Target, a PAAR domain-containing protein from an unclassified Variovorax: MHDLPPAERESQLSSGGSGLPVIRVGDKTTHGGFVIEGIDDFKIDGVPVSGVGHKVVCPRCFGVHQIAEGSARTVVHGIPIATESMKTTCGALLIASQKRFCLDPSTILTSRTGQAA

Starting binder, a 117-residue nanobody (VHH): QVQLVESGGGLVQAGDSLRLSCAASGRNIKPIDMGWFRQAPGKERERVASIIPFRGYTDYADSVKGRFTISRDNAKRTLYLQMNTLKPEDTAVYYCAALDLSGSMYWGQGTQVTVSS

Computed backbone of the complex, before any changes:
């Protein structure tokens, strides 16, 4: 498996410190939308973690949008993991519901990994 | 097959109220976003109001905020638009729209609303 084991993935997510909280399925956006996709086998507190290309529903922009930004350093199944304050394709900001597990807010642009936008 | 059918349009005077209905029939698409759009002669179609069915989150165009209310009866698969304090500028064909998870958009045939001064 090219990803870290589940327990090791959680130990690499910091609690407290300088990072930003990780985004999961169900997390809201500043447009009043929410995240509807994640990585089924990479969870925090039983909820899948979300990253670049995962779908977001937006009532303001009407339609299905995607997470557009993700971590340069934490990639699971080829998906850069998203944190709070990262953008969707419609320009909304992600809002994390959990605040314990964080990542350094480095951003990878997804234009070279394909269909994120 | 999915079929959306609008009703409740008509000719009214400025200041009047109307309630539009949109009934869905055929295949159950379980929409992730629904909305009302309108198109006046010579103008582009614009979003009027939207709702995310399972969460109840709504969004309104600025021109109708405070006057129009979108709602949905999930059991009846019916979308509503309550239009209060109508103005001549609200004159348009009103369309019901639904969006499924795949990004497919379904439209009704439209219902005419005409507001005379």
């Amino acid at each position: 498996m090219h990803d870290l084991p589940p327990a090791e993935r959680e130990s690499q997510l910091s609690s407290g410190g300088s990072g930003l909280p990780v985004i999961r399925v169900g997390d809201k956006t500043t447009h009043g939308g929410f995240v509807i996709e994640g990585i089924d086998d990479f969870k925090i507190d039983g909820v899948p973690v979300s990253g670049v290309g995962h779908k977001v529903v937006c009532p303001r922009c009407f339609g299905v949008h995607q997470i557009a930004e993700g971590s340069a350093r934490t990639v699971v199944h080829g998906i850069p993991i998203a944190t709070e304050s990262m953008k969707t394709t419609c320009g909304a900001l992600l809002i994390a519901s959990q605040k314990r597990f964080c990542l350094d807010p480095s951003t990878i642009l997804t234009s070279r990994t394909g269909q994120a936008a | 097959q999915v079929q959306l059918v609008e009703s409740g349009g008509g000719l009214v005077q400025a200041g009047d109220s109307l309630r539009l209905s949109c009934a869905a029939s055929g295949r159950n698409i379980k929409p992730i976003d629904m909305g009302w759009f309108r198109q006046a002669p010579g103008k582009e179609r614009e979003r009027v109001a939207s709702i995310i069915p399972f969460r109840g989150y709504t969004d309104y165009a600025d021109s109708v905020k405070g006057r129009f209310t979108i709602s949905r009866d999930n059991a009846k698969r019916t979308l509503y638009l309550q239009m209060n304090t109508l103005k001549p500028e609200d004159t348009a064909v009103y369309y019901c729209a639904a969006l499924d998870l795949s990004g497919s958009m379904y439209w009704g045939q439209g219902t005419q609303v005409t507001v005379s001064s």

The site combines target strands carrying F34, K55, V57, F62, G63 and V64 with loops carrying I36, E37, P59 and R60. At the start, target F62 is surrounded by binder D33, F37, S50, A97, L99 and M105. Binder CDR2 covers target F34 and P59, and its D59 forms a salt bridge with target R60.

Numbering runs sequentially along each chain rather than following an antibody scheme, and substitutions always refer to the binder. Every structure and binding effect here is a computer prediction, not a measurement.

## Variant 1: I32->Y

When I32->Y is applied, predicted contact with the target weakens. In the starting design, this CDR1 isoleucine rests against target V57, a simple aliphatic pairing. With tyrosine the complex cannot be placed reliably, perhaps because the larger, rigid ring fits poorly there. The starting design stays.

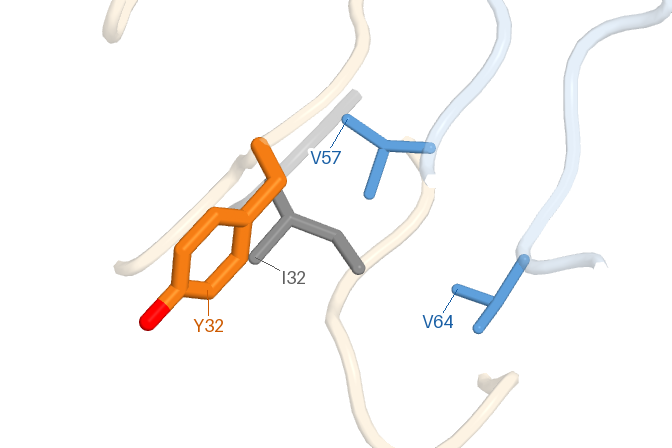
I32->Y near target V57 and V64, with the old side chain gray, the new one orange and target residues blue. The close-ups each come from a single predicted structure, whose polar contacts are dashed; the text goes by what most predictions agree on, which may be fewer bonds.

## Variant 2: R55->I and M105->T

R55->I with M105->T — predicted call: worse. R55 in CDR2 lies against target F34, and M105 in CDR3 against target F62. Both long, flexible side chains become short, branched ones. The resulting pose is too uncertain to tell which change matters, and neither is kept.

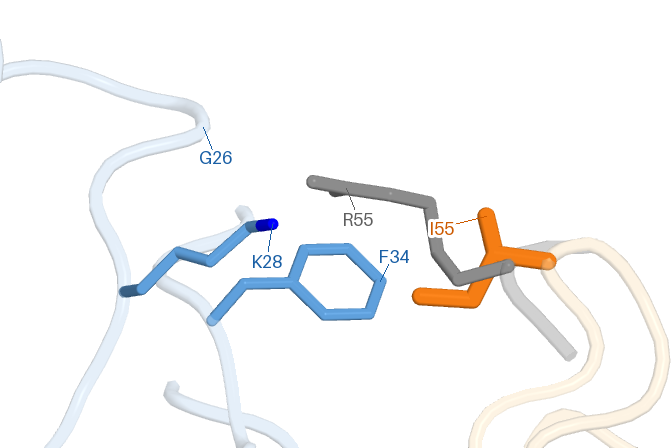
R55->I beside target G26, K28 and F34.

## Variant 3: I32->F and R55->I

Combining I32->F with R55->I is expected to lower affinity sharply. The original residues meet target V57 and F34, respectively, and the variant has no dependable binding geometry. Another ring at binder position 32 fits the idea of limited room, though the accompanying substitution prevents a clean test. Both are dropped.

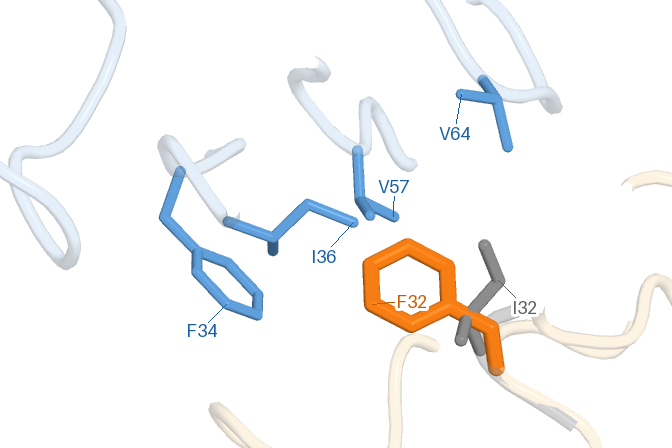
I32->F, with the variant laid onto the earlier pose, near target F34, I36, V57 and V64.

## Variant 4: D100->I and M105->T

When D100->I and M105->T are applied, modelled binding strengthens. In CDR3, position 100 only grazes target V64 before and after. T105 has less contact with target F62 than methionine did, and binder S50 loses touch with that ring too.

The contacts don't explain the gain. Removing a charge near a nonpolar surface might help, but neither substitution is isolated. Both carry forward into the best design so far.

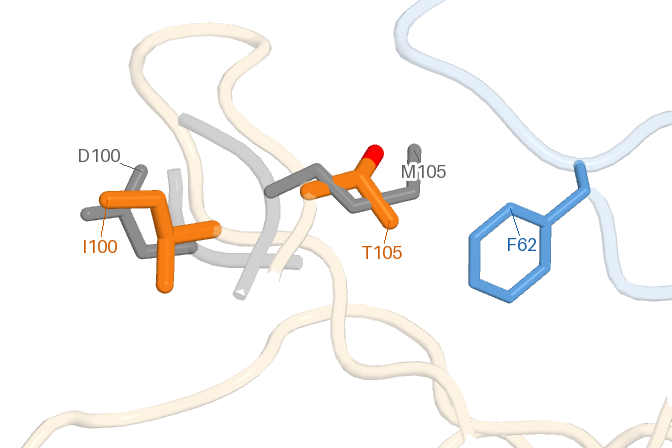
M105->T and D100->I, shown with target F62.

## Variant 5: S50->W and I100->W

S50->W with I100->W — predicted call: much worse. The small CDR2 serine sits against target P59 and hydrogen-bonds to its backbone, while I100 merely skims target V64. No reliable pose emerges. Tryptophan at 50 removes the hydroxyl and probably crowds the target loop, although either ring could be responsible. Neither is kept.

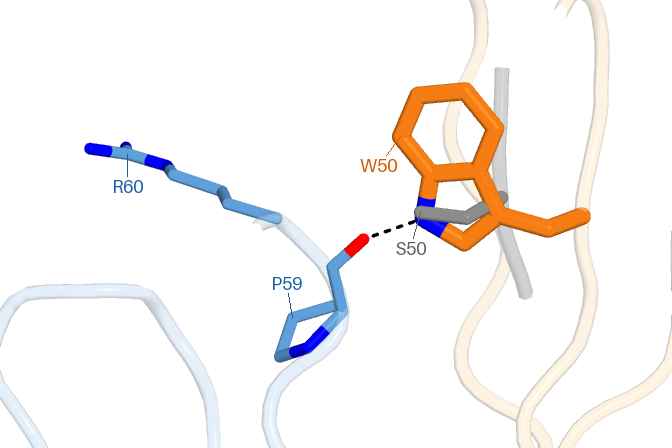
S50->W beside target P59 and R60.

## Variant 6: I32->N

I32->N is expected to reduce affinity greatly. It puts a polar amide where isoleucine meets target V57, and the binder's placement becomes uncertain. Asparagine is not bulky, so together with the ring substitutions this suggests that the position needs a side chain both compact and nonpolar. I32 is retained.

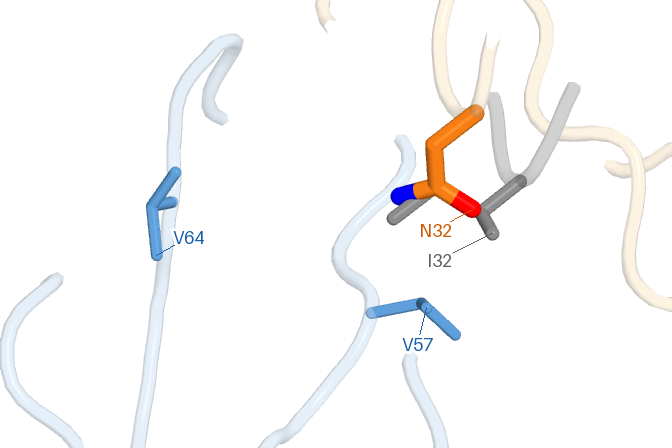
I32->N near target V57 and V64.

## Variant 7: S50->W and L99->K

With S50->W and L99->K applied, predicted binding weakens substantially. Besides giving up the serine's hydrogen bond to target P59, this puts a charge where CDR3's L99 covers target F62, G63 and V64. That nonpolar patch seems a poor home for lysine. However, there is no trustworthy pose, and S50->W may be enough to explain the loss. Both are discarded.

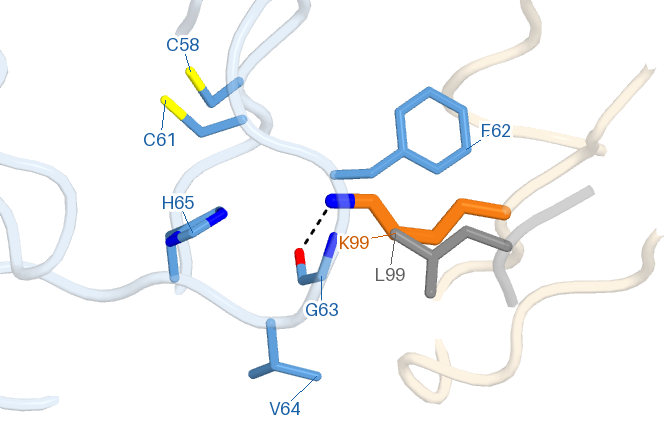
L99->K beside the target segment C61 to H65, with C58 nearby.

## Variant 8: I32->V and L101->R

I32->V with L101->R — predicted call: better. Valine keeps the contact with target V57 and remains compact and nonpolar. In CDR3, L101 only brushed target I36, K55 and V64, whereas arginine lies along I36 and hydrogen-bonds to its backbone.

Arginine's long stem and polar tip suit a spot offering both a hydrophobic side chain and accessible backbone. That plausibly explains the gain, though valine may contribute. Both join the best design so far.

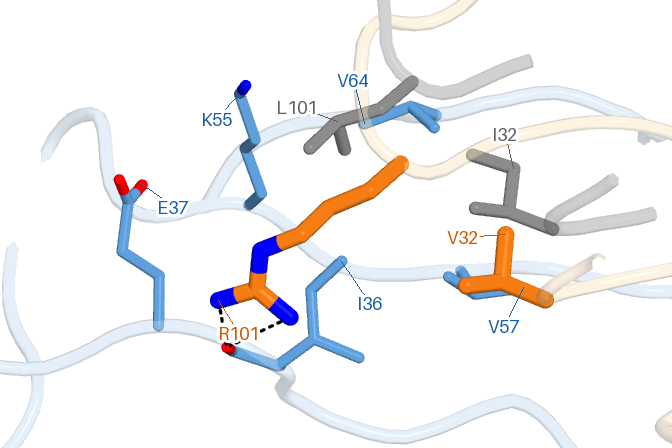
L101->R and I32->V with target I36, E37, K55, V57 and V64.

## Variant 9: D33->V

D33->V is expected to raise affinity for the target. By this stage, the CDR1 aspartate touches target V57 and F62 without its original hydrogen bond to the target G63 backbone. Valine contacts target P59 and F62 instead. Binder R47 also gains contact with F62, while binder D59 loses its contact with target P59.

The likely benefit is replacing a poorly compensated charge with a hydrocarbon beside two nonpolar rings. This substitution earns the credit alone and is carried forward.

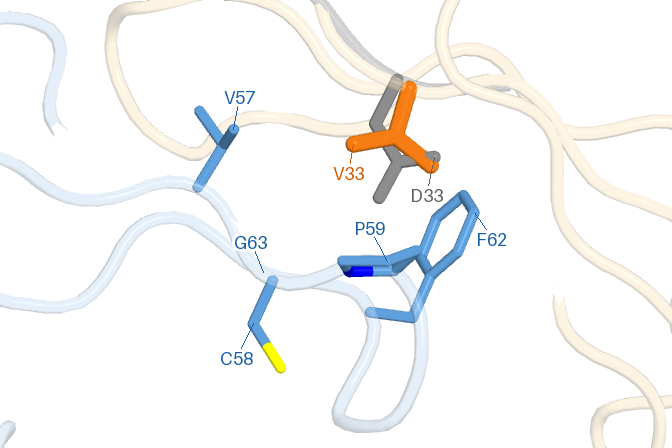
D33->V among target V57, C58, P59, F62 and G63.

## Variant 10: V33->I and G35->L

When V33->I and G35->L are applied, modelled binding falls off steeply. V33 already nestles against target P59 and F62, and G35, also in CDR1, lies at the fringe of F62. Both substitutions add volume, and no convincing pose remains. Overfilling the space around F62 is a reasonable guess, as is disturbing the binder's fold by replacing glycine. Neither is adopted.

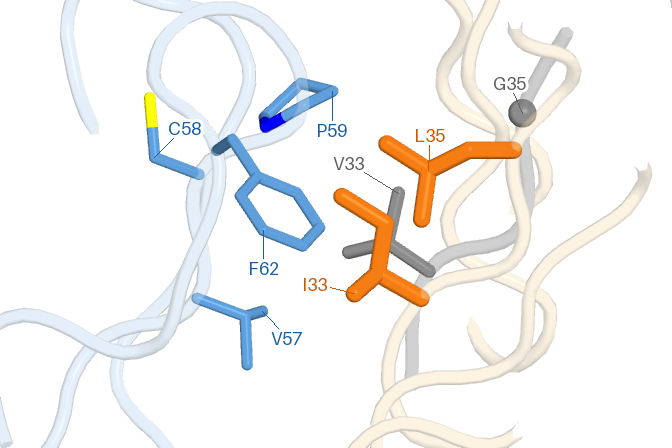
V33->I and G35->L near target V57, C58, P59 and F62.

## Variant 11: I52->V and L99->T

I52->V with L99->T — predicted call: essentially no difference. Valine at 52 in CDR2 preserves the contacts with target F34 and P59. T99 touches target G63 but no longer reaches F62 or V64, while binder V33 picks up G63. Modest trimming appears tolerable here, but with no clear gain, I52 and L99 stay.

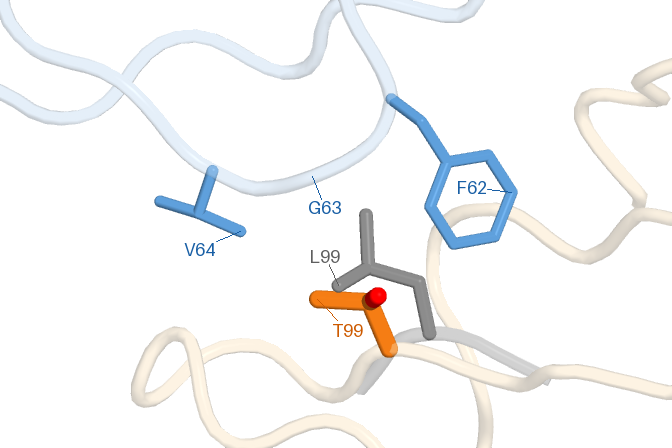
L99->T beside target F62, G63 and V64.

## Variant 12: R55->I and Y57->T

R55->I with Y57->T is expected to leave affinity roughly intact. I55 still meets target F34, suggesting that a hydrocarbon surface can serve without the charge. T57, also in CDR2, keeps target G32 but gives up target P59, which binder D59 now touches.

Since R55->I is tolerated here and M105->T is already in place, the loss in variant 2 may reflect their combination or the earlier background. The best design so far is unchanged.

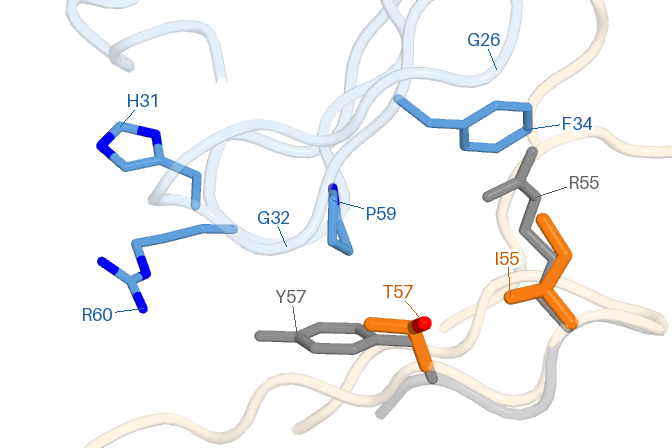
Y57->T and R55->I with target H31, G32, F34, P59 and R60.

## Variant 13: A97->Y and R101->H

When A97->Y and R101->H are applied, predicted binding drops markedly. A97 in CDR3 sits directly against target F62. R101 lies along target I36, bonds to its backbone, and makes a backbone hydrogen bond to target K55. Tyrosine may crowd F62, and histidine lacks arginine's reach, but the pose is too doubtful to separate these explanations. Both are dropped.

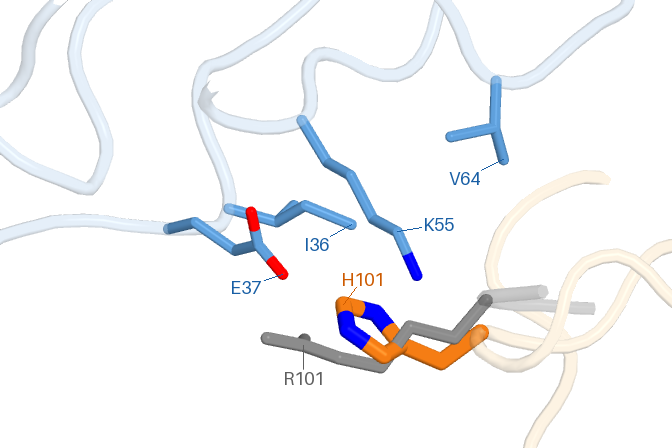
R101->H, with the variant laid onto the earlier pose, near target I36, E37, K55 and V64.

## Variant 14: R55->L and L99->Y

R55->L with L99->Y — predicted call: much worse. Locally little changes: L55 still meets target F34, and Y99 covers target F62, G63 and V64. Elsewhere, binder R101 exchanges its hydrogen bonds to target I36 and K55 for a salt bridge with target E37, and binder V33 loses target P59. Binder I52 and D59 gain target V57 and P59, respectively.

The larger ring may shift the binder enough to cost more than these new contacts repay. Neither substitution is kept.

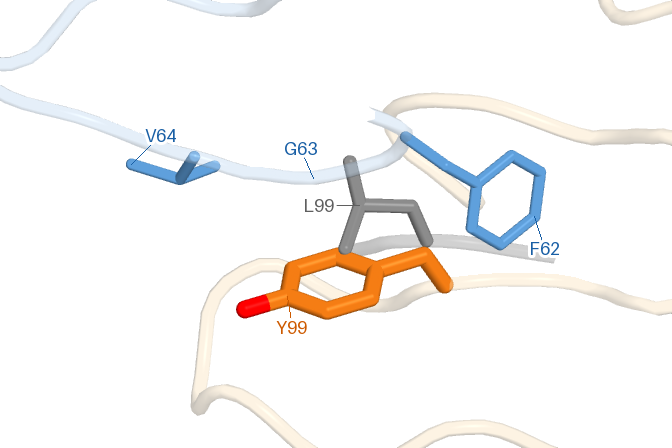
L99->Y beside target F62, G63 and V64.

## Variant 15: L99->F and R101->P

L99->F with R101->P is expected to lower affinity considerably. F99 keeps leucine's partners, but proline, lacking both arginine's reach and a backbone NH, makes no lasting target contact. Binder V33 again loses target P59, and binder R47 loses target F62, while binder I52 and D59 make the same gains as in variant 14.

The repeated shift suggests that a ring at 99 disturbs the fit, though losing R101 could itself account for the drop. Both are discarded.

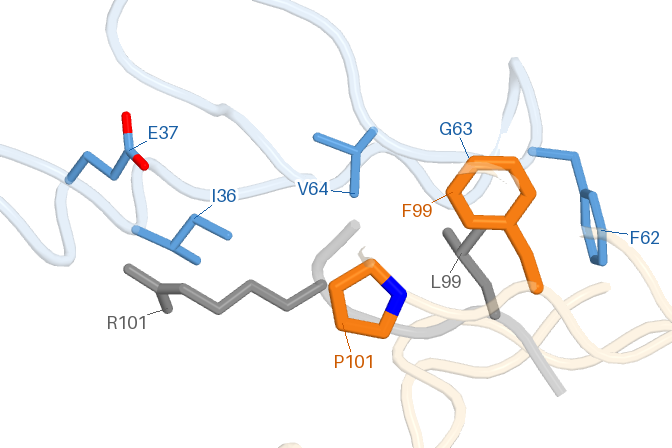
L99->F and R101->P with target I36, E37, F62, G63 and V64.

## Variant 16: G56->D

When G56->D is applied, predicted binding persists about unchanged. Neither glycine nor aspartate at this CDR2 position has a sustained contact with the target, so the added charge seems to have little to act on. G56 stays.

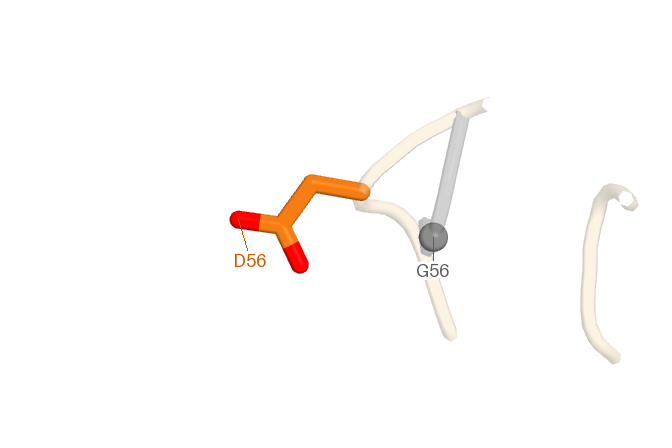
G56->D, with no target residue close enough to be drawn.

## The resulting design

The best design overall is variant 9, carrying I32->V, D33->V, D100->I, L101->R and M105->T. It is predicted to bind far better than the start, with a confidently modelled interface.

Final sequence: QVQLVESGGGLVQAGDSLRLSCAASGRNIKPVVMGWFRQAPGKERERVASIIPFRGYTDYADSVKGRFTISRDNAKRTLYLQMNTLKPEDTAVYYCAALIRSGSTYWGQGTQVTVSS

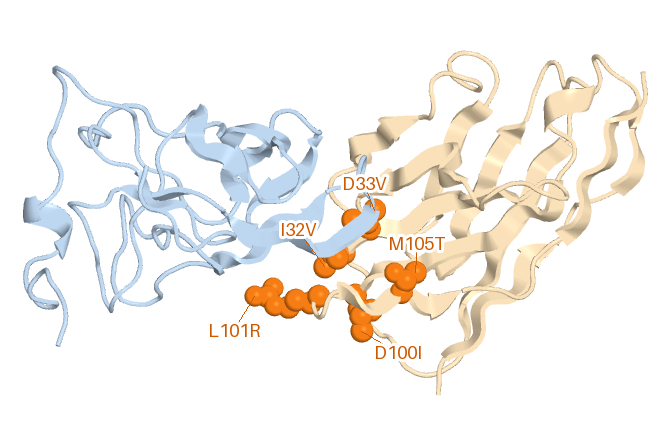
The whole final complex, with the target pale blue, the binder pale orange and side chains that differ from the start as orange spheres.

The predictions favor a close, largely nonpolar fit around target P59 and F62, supplied by binder V33, F37, A97 and L99, with a compact aliphatic residue at binder 32 against target V57. Polar contacts border this core: binder S50 bonds to the target P59 backbone, binder R47 and D59 hold target R60, and binder R101 reaches target I36 and K55. R47, D59 and F37 are never varied, so their importance is inferred from contacts alone.

Target F34 appears less demanding, accepting isoleucine or valine at binder 52 and arginine or isoleucine at 55. The predictions argue against rings or a polar amide at binder 32, and against aspartate at 33. On evidence from paired substitutions only, they also discourage extra bulk at binder 33, 35, 50 and 97, rings or lysine at 99, and giving up the long arginine at 101.